The target is a STAS domain-containing protein from Cellulomonas: MTSLSAGDGAGLIRADHAAPHRLVMSGEVDLAVVSTLRRELGVDDDPVRLAQALDGVDEVDMTEVTFADSSALGVIGALVLARQRAGVAPLRVVGAGMPVRSVLEISGMAAFLDLR

The starting design is a 94-residue minibinder: RRRRRIRSITLLPVKEGDDDDDGRSTYEFFATVTYEDEDGNDDDLERELVMVEIEYDDDDDEGIVYGKTYDDDDDYDDDADAAVVAAALEYLSQ

This is the structural model for those sequences.
């Protein structure tokens, strides 16, 4: 796991070593942050490959997210798609602030999530 | 063959025109498809998430190379797949 900072609220996505089923997002999560995650995982833009590399994740912790754009929501979407295909319990999303929750509800994505 | 009636399609754009080496642009969306209930019970409607990709060829006069979904192994055979592709194309035409 590698941390990347631009010094102005740069975001981070990481898997907690002590809780590998949990993906933690913080700060401003945008294309650059998601691209860094893909590079660390050795995957390309394919959402199926991203979900496979994150196999075992059942929770996304967004408590410390201050901004999330379509790229960040694309990570959530990739996980939802894989879980829908597998017929397993909804992905948990913890601590999403009102702006993120609003987009998830307006887009319809919230129907596939356990929002906490 | 059972055909579910689509009530609505809601799009989330997640890739907006990433140009590749061939002069083609790729757009990706997640689509939430909401289906009508056979018994008219609107309390718990069935929903499906579909990933759709639209590829546009800048050199072709018609422009569109293809649309596809990341559903099972069927492209354009399902009514939902066709409706999702059409919704994405309409979004892009704005």
């Amino acid at each position: 796991m590698t941390s990347l900072s631009a010094g102005d609220g740069a975001g981070l996505i990481r898997a907690d070593h002590a809780a590998p089923h949990r993906l933690v997002m913080s700060g401003e999560v945008d294309l650059a942050v998601v691209s860094t995650l893909r590079r660390e995982l050795g995957v390309d833009d394919d959402p199926v490959r991203l979900a496979q590399a994150l196999d075992g994740v059942d929770e996304v912790d967004m408590t410390e997210v201050t901004f999330a754009d379509s790229s960040a929501l694309g990570v959530i979407g990739a996980l939802v798609l894989a879980r829908q295909r597998a017929g397993v319990a909804p992905l948990r999303v913890v601590g999403a602030g009102m702006p993120v929750r609003s987009v998830l509800e307006i887009s319809g994505m919230a129907a596939f999530l356990d929002l906490r | 063959r059972r055909r579910r009636r689509i009530r609505s399609i809601t799009l989330l754009p997640v890739k907006e025109g990433d140009d590749d080496d061939d002069g083609r642009s790729t757009y990706e969306f997640f689509a939430t498809v909401t289906y009508e209930d056979e018994d008219g019970n609107d309390d718990d409607l069935e929903r499906e998430l579909v990933m759709v990709e639209i590829e546009y060829d800048d050199d072709d006069d018609e422009g569109i190379v293809y649309g596809k979904t990341y559903d099972d192994d069927d492209d354009y055979d399902d009514d939902a797949d066709a409706a999702v592709v059409a919704a994405a194309l309409e979004y892009l035409s704005q």

The site is mostly helical. Target residues L73, V80, L81, M109 and F112 form a nonpolar surface around G74 and G77, bordered by S70, S71, Q84, R85, S107, G108 and the stretch from D45 to V48. The binder faces it mainly with three strands. All structures and effects on binding here are computed predictions, not measurements. Each mutant is made from, and compared with, the best design so far, called the parent.

Does L to Y at position 12, with F to Y at position 30, favour binding or disfavour it? It strongly disfavours predicted binding. In the parent, binder L12 rests on target L73 and S107, and binder F30 covers target G74, G77, L81 and M109. The mutant cannot be placed reliably. Extra bulk and hydroxyl groups may fit this surface poorly, though either replacement could be responsible.

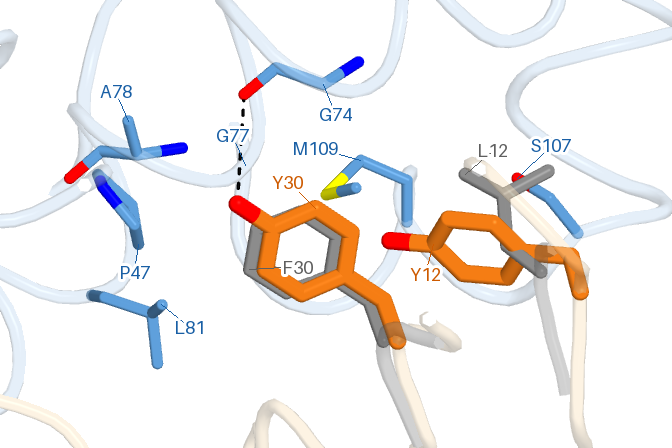
L to Y at position 12 and F to Y at position 30 near target G74, G77 and S107, with old side chains gray, new ones orange and target residues blue. The close-ups each come from a single predicted structure, whose polar contacts are dashed; the discussion ignores those that don't recur across predictions.

How does K to P at position 15 change binding? It erodes modelled binding. Binder K15, on the first strand, forms a salt bridge with target D45, whereas proline lies against target S70 and S71. Binder V14 also leaves target G74, and binder T32 loses its hydrogen bond to target S107. The cost may come from the missing charge or from proline's constrained backbone.

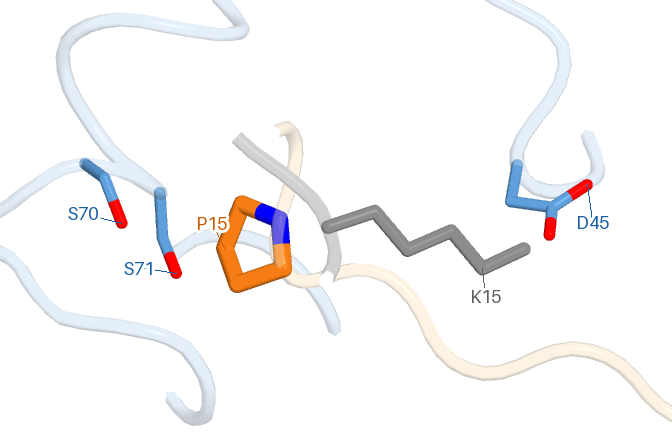
K to P at position 15, with target D45, S70 and S71.

Would F to M at position 30 improve, impair or maintain binding? It is predicted to impair it. On the second strand, methionine keeps the ring's contacts with target G77 and M109 but not G74 or L81. Despite small gains elsewhere, binder L49 also loses target L81, Q84 and M109. A flat ring probably covers the helix's glycines better than a flexible chain does.

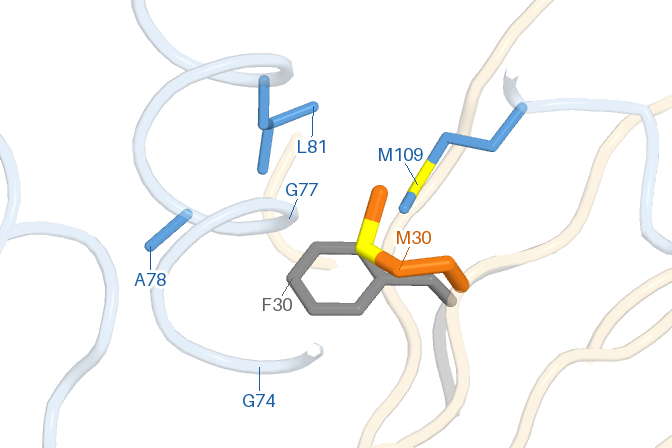
F to M at position 30, with target G74, G77, L81 and M109.

What happens to binding with T to V at position 10 and D to A at position 71? It is expected to stay put. Valine, shaped much like threonine, still sits against target S107, and binder loop position 71 only grazes target R85 before and after.

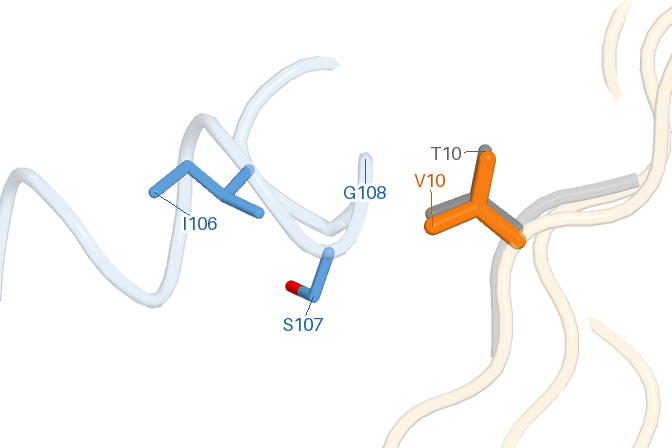
T to V at position 10, with target I106, S107 and G108.

Does D to G at position 18 favour binding or disfavour it? Neither, the prediction suggests. Binder D18 lies in a loop near the similarly negative target D45, while glycine makes no lasting contact. Any repulsion relieved seems too weak to matter.

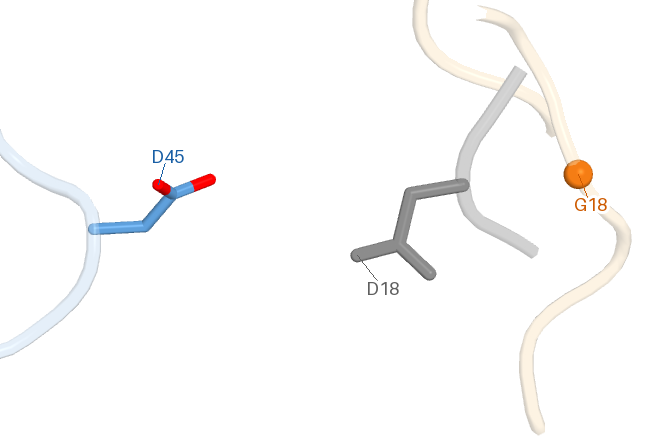
D to G at position 18, with target D45.

How do L to K at position 12 and T to N at position 32 change binding? They sharply erode predicted binding, leaving no dependable bound arrangement. Lysine brings a charge to where leucine meets target L73. The parent's T32 hydrogen-bonds to the target backbone at S107 and G108 and touches target F112, a fit asparagine may not reproduce. The two effects cannot be separated.

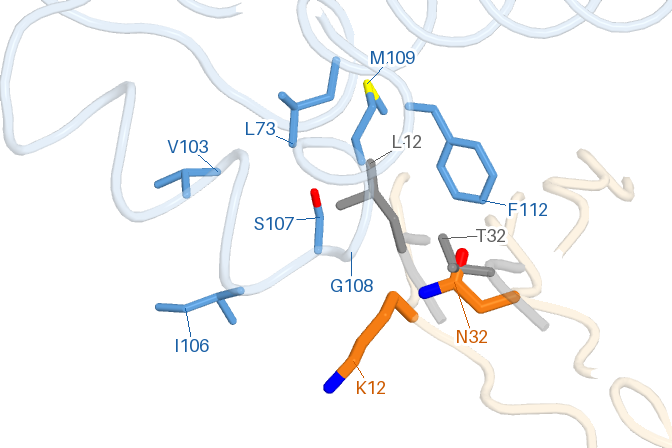
L to K at position 12 and T to N at position 32, with target L73, S107, G108 and F112.

Would K to P at position 15, with R to Q at position 47, improve, impair or maintain binding? It is predicted to impair it greatly. Proline again trades target D45 for S70 and S71, with the same losses elsewhere, and now binder F30 also leaves target M109. Glutamine touches target F112 just as arginine does. Since proline alone costs less, glutamine seems to add harm, although its own contacts do not show why.

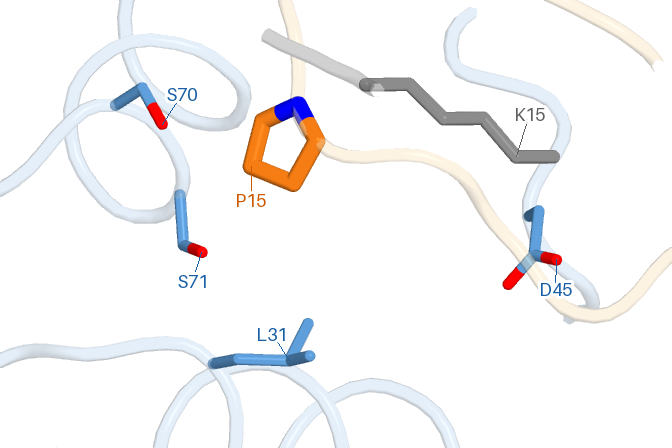
K to P at position 15, with target L31, D45, S70 and S71.

What happens to binding with P to A at position 13 and K to L at position 15? Computed binding falls steeply, and the binder's placement becomes uncertain. The parent's P13 only brushes target S70, while its K15 pairs with target D45. Leucine cannot make that salt bridge, a plausible cause, though neither replacement is tested alone.

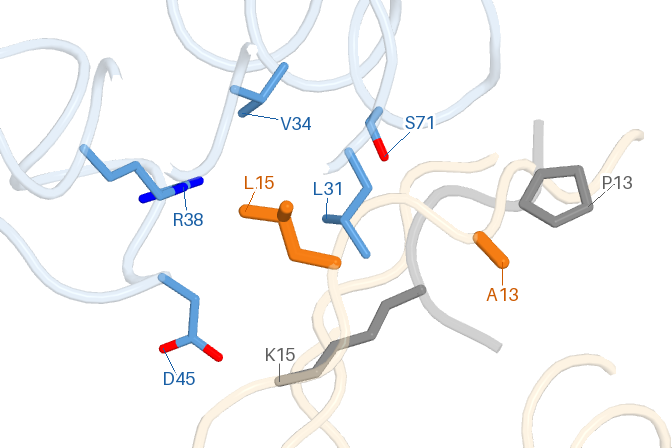
P to A at position 13 and K to L at position 15, with target L31, R38, D45 and S71.

Does R to Q at position 47, with L to W at position 49, favour binding or disfavour it? It heavily disfavours modelled binding, and no convincing complex emerges. On the third strand, binder L49 nestles among target V80, L81, M109 and F112. Tryptophan may be too large there, and losing the arginine beside target F112 may contribute.

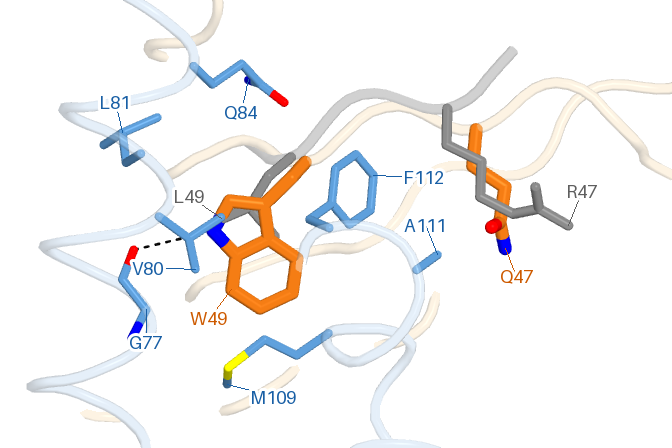
R to Q at position 47 and L to W at position 49, with target V80, L81, M109 and F112.

How does L to V at position 49 change binding? It leaves predicted binding about as is. The shorter valine keeps target F112 and the backbone hydrogen bond to target Q84, but no longer reaches target V80, L81 or M109. Binder T10 gains a hydrogen bond to the backbone of target S107, which may compensate.

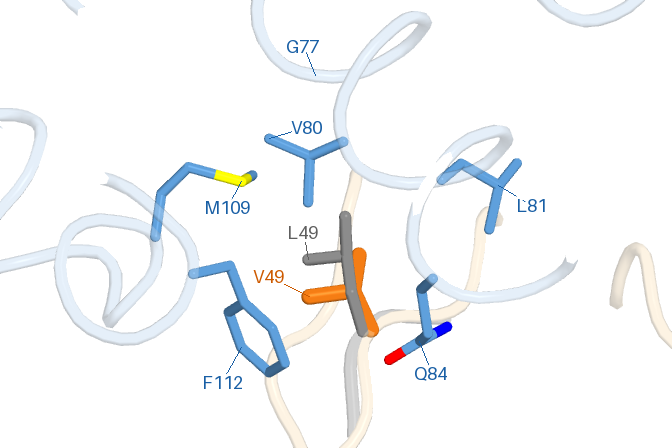
L to V at position 49, with target V80, L81, Q84 and F112.

Would E to L at position 16, with E to Q at position 28, improve, impair or maintain binding? It is expected to improve it, and this mutant becomes the parent. Neither glutamate has a stable partner. Binder L16 now lies against target D45, P47, G74 and V75, with a backbone hydrogen bond to target R38, while binder Q28 skims target D45 and P47. Binder K15 gives up its salt bridge for contacts with target L31 and S71, so that bridge is dispensable here. Both the added packing and the reduced negative charge near target D45 may help.

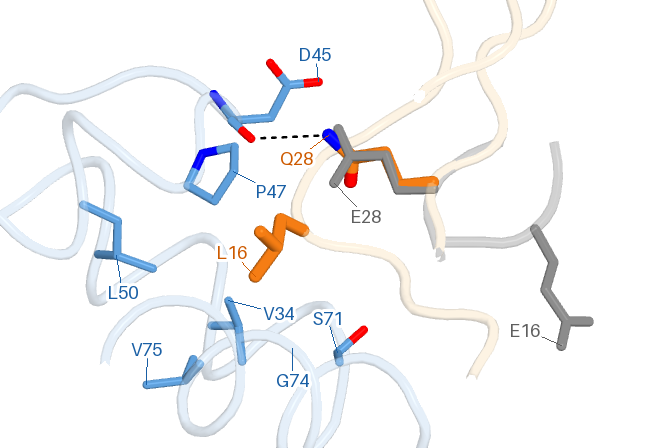
E to L at position 16 and E to Q at position 28, the old binder overlaid on the new pose, with target D45, P47, G74 and V75.

What happens to binding with P to A at position 13 and D to Y at position 81? Predicted binding goes up, and both replacements pass into the new parent. Binder A13 makes a backbone hydrogen bond to target S70, which proline hardly reaches. Binder L12 and V14 shift onto that serine from target S107 and G74, and binder T10 hydrogen-bonds to target S107. Removing proline may free the strand to settle. Binder position 81, in a helix, has no persistent contact either way, but an indirect contribution remains possible.

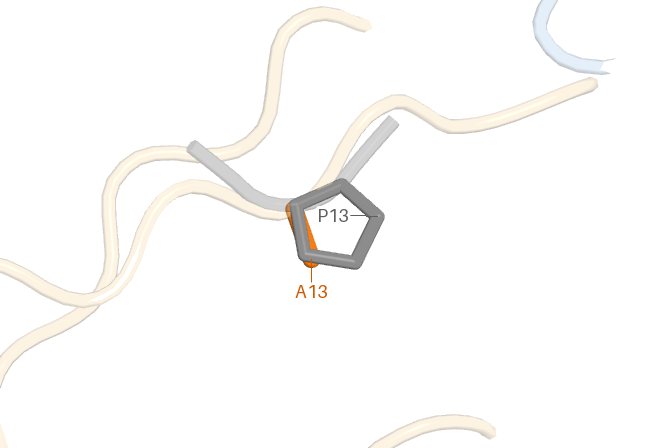
P to A at position 13, with no target residue near enough to be drawn.

Does F to M at position 30, with M to P at position 51, favour binding or disfavour it? It strongly disfavours computed binding, with no trustworthy pose. The parent's F30 covers target G74, G77 and M109, and its M51 meets target P47 and L81. Methionine at position 30 is costly by itself in the earlier parent, and proline may also disrupt the third strand.

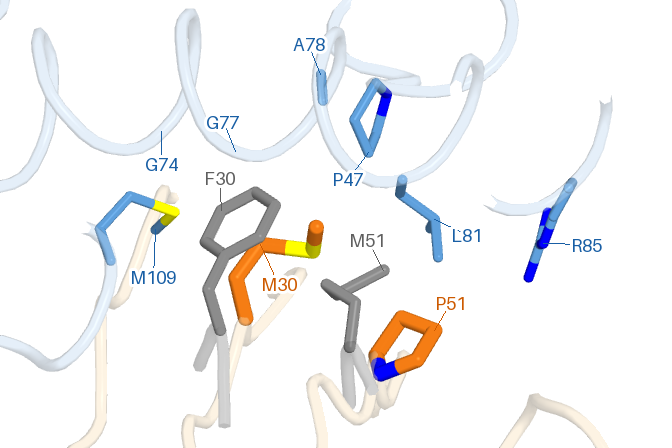
F to M at position 30 and M to P at position 51, with target P47, G77, L81 and M109.

How do L to I at position 49 and D to E at position 73 change binding? They leave modelled binding much as it is, so the parent stays. Isoleucine preserves leucine's nonpolar contacts and the backbone hydrogen bond to target Q84. Binder loop position 73 loses its salt bridge with target R85, apparently at little cost.

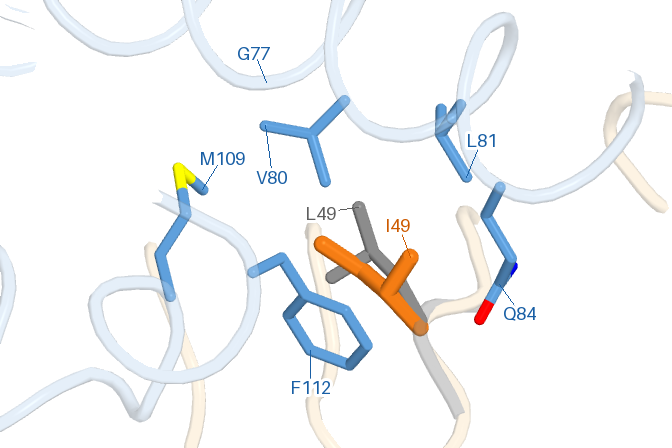
L to I at position 49, with target V80, L81, Q84, M109 and F112.

Would Q to R at position 28, with T to L at position 32, improve, impair or maintain binding? It is predicted to impair it severely, and the binder finds no clear placement. The parent's Q28 hydrogen-bonds to the target backbone at D45, as its T32 does at S107 and G108. Leucine lacks the hydroxyl for those bonds, and arginine adds length and charge. Either could be to blame.

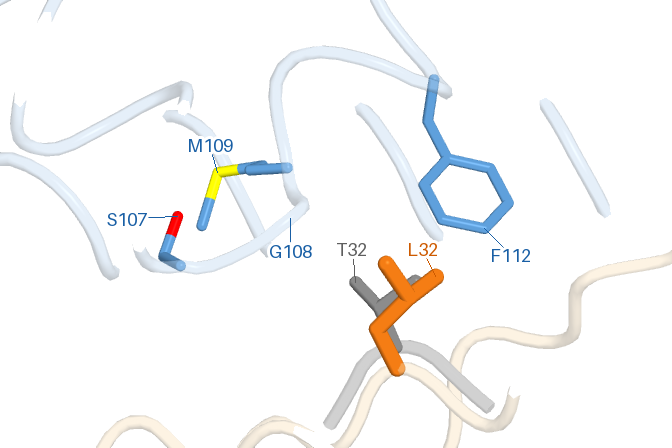
T to L at position 32, with target S107, G108, M109 and F112.

What happens to binding with L to H at position 12 and Q to R at position 28? Expected binding drops sharply. Arginine keeps the bond to target D45 and touches target P47, but sits near the positive target R38. Histidine retains target S70 and L73 but loses M109, while binder T10 and A13 lose their hydrogen bonds to the target. Charge repulsion and an unsettled first strand may share the cost.

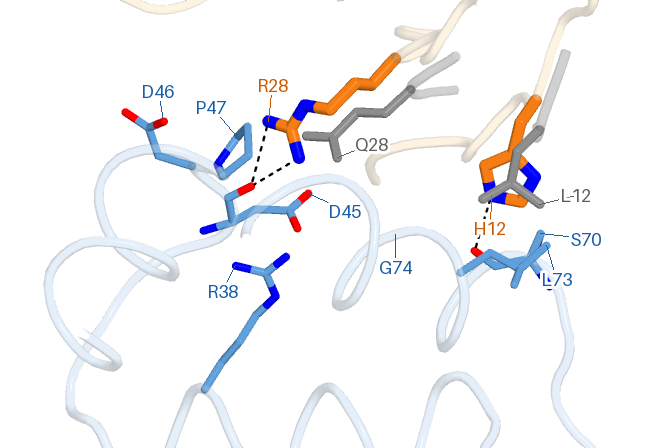
L to H at position 12 and Q to R at position 28, with target R38, D45, S70 and L73.

Does G to V at position 67 favour binding or disfavour it? It favours predicted binding and is carried forward. Neither residue holds a contact with the target from this spot on the fourth strand, so contacts do not explain the gain. Valine generally suits strands better than glycine and may steady the sheet.

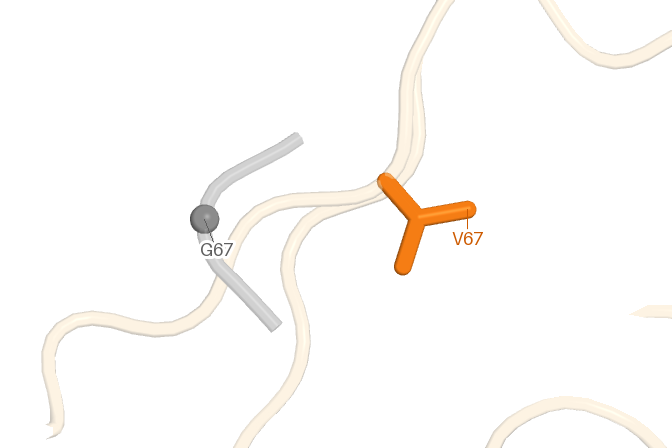
G to V at position 67, the old binder overlaid on the new pose, with no target residue near enough to be drawn.

How do T to N at position 10 and R to K at position 47 change binding? They leave computed binding about the same and are not kept. Asparagine stays against target S107 without threonine's hydrogen bond. Lysine preserves the positive charge and the contact with target F112, and also reaches target A111.

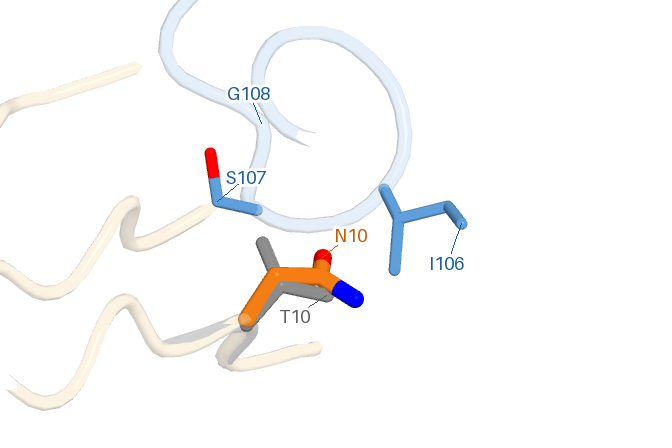
T to N at position 10, with target I106, S107 and G108.

The best design overall carries P to A at position 13, E to L at position 16, E to Q at position 28, G to V at position 67 and D to Y at position 81. Its interface is modelled with confidence, and its predicted binding is far better than the starting design's.

Its sequence is: RRRRRIRSITLLAVKLGDDDDDGRSTYQFFATVTYEDEDGNDDDLERELVMVEIEYDDDDDEGIVYVKTYDDDDDYDDDAYAAVVAAALEYLSQ

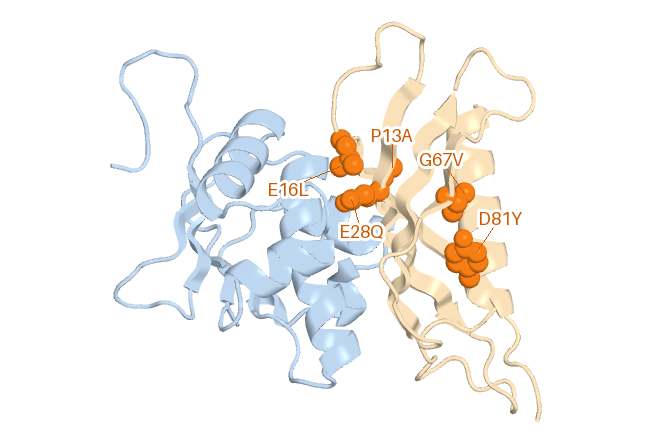
The whole final complex, with the target pale blue, the binder pale orange and side chains that differ from the start as orange spheres.

For this target, the predictions favour a sheet with a nonpolar centre: leucine at binder position 12 against target L73, phenylalanine at 30 over target G77 and M109, and leucine, isoleucine or valine at 49 beside target F112, with binder M51 on target P47. Around it, they favour hydrogen bonds from binder T32 and Q28 to the target backbone, and from the backbone of binder A13 to target S70. Near target D45, the uncharged pair of binder L16 and Q28 fares better than two glutamates. Binder position 47 accepts arginine or lysine, position 10 tolerates valine or asparagine, and valine at 67 helps without a steady target contact.

The predictions disfavour proline at binder position 15 and methionine at 30. With less certainty, because these replacements come in pairs, they also argue against polar or charged residues at 12, leucine at 15, arginine at 28, tyrosine at 30, losing threonine at 32, glutamine at 47, tryptophan at 49 and proline at 51.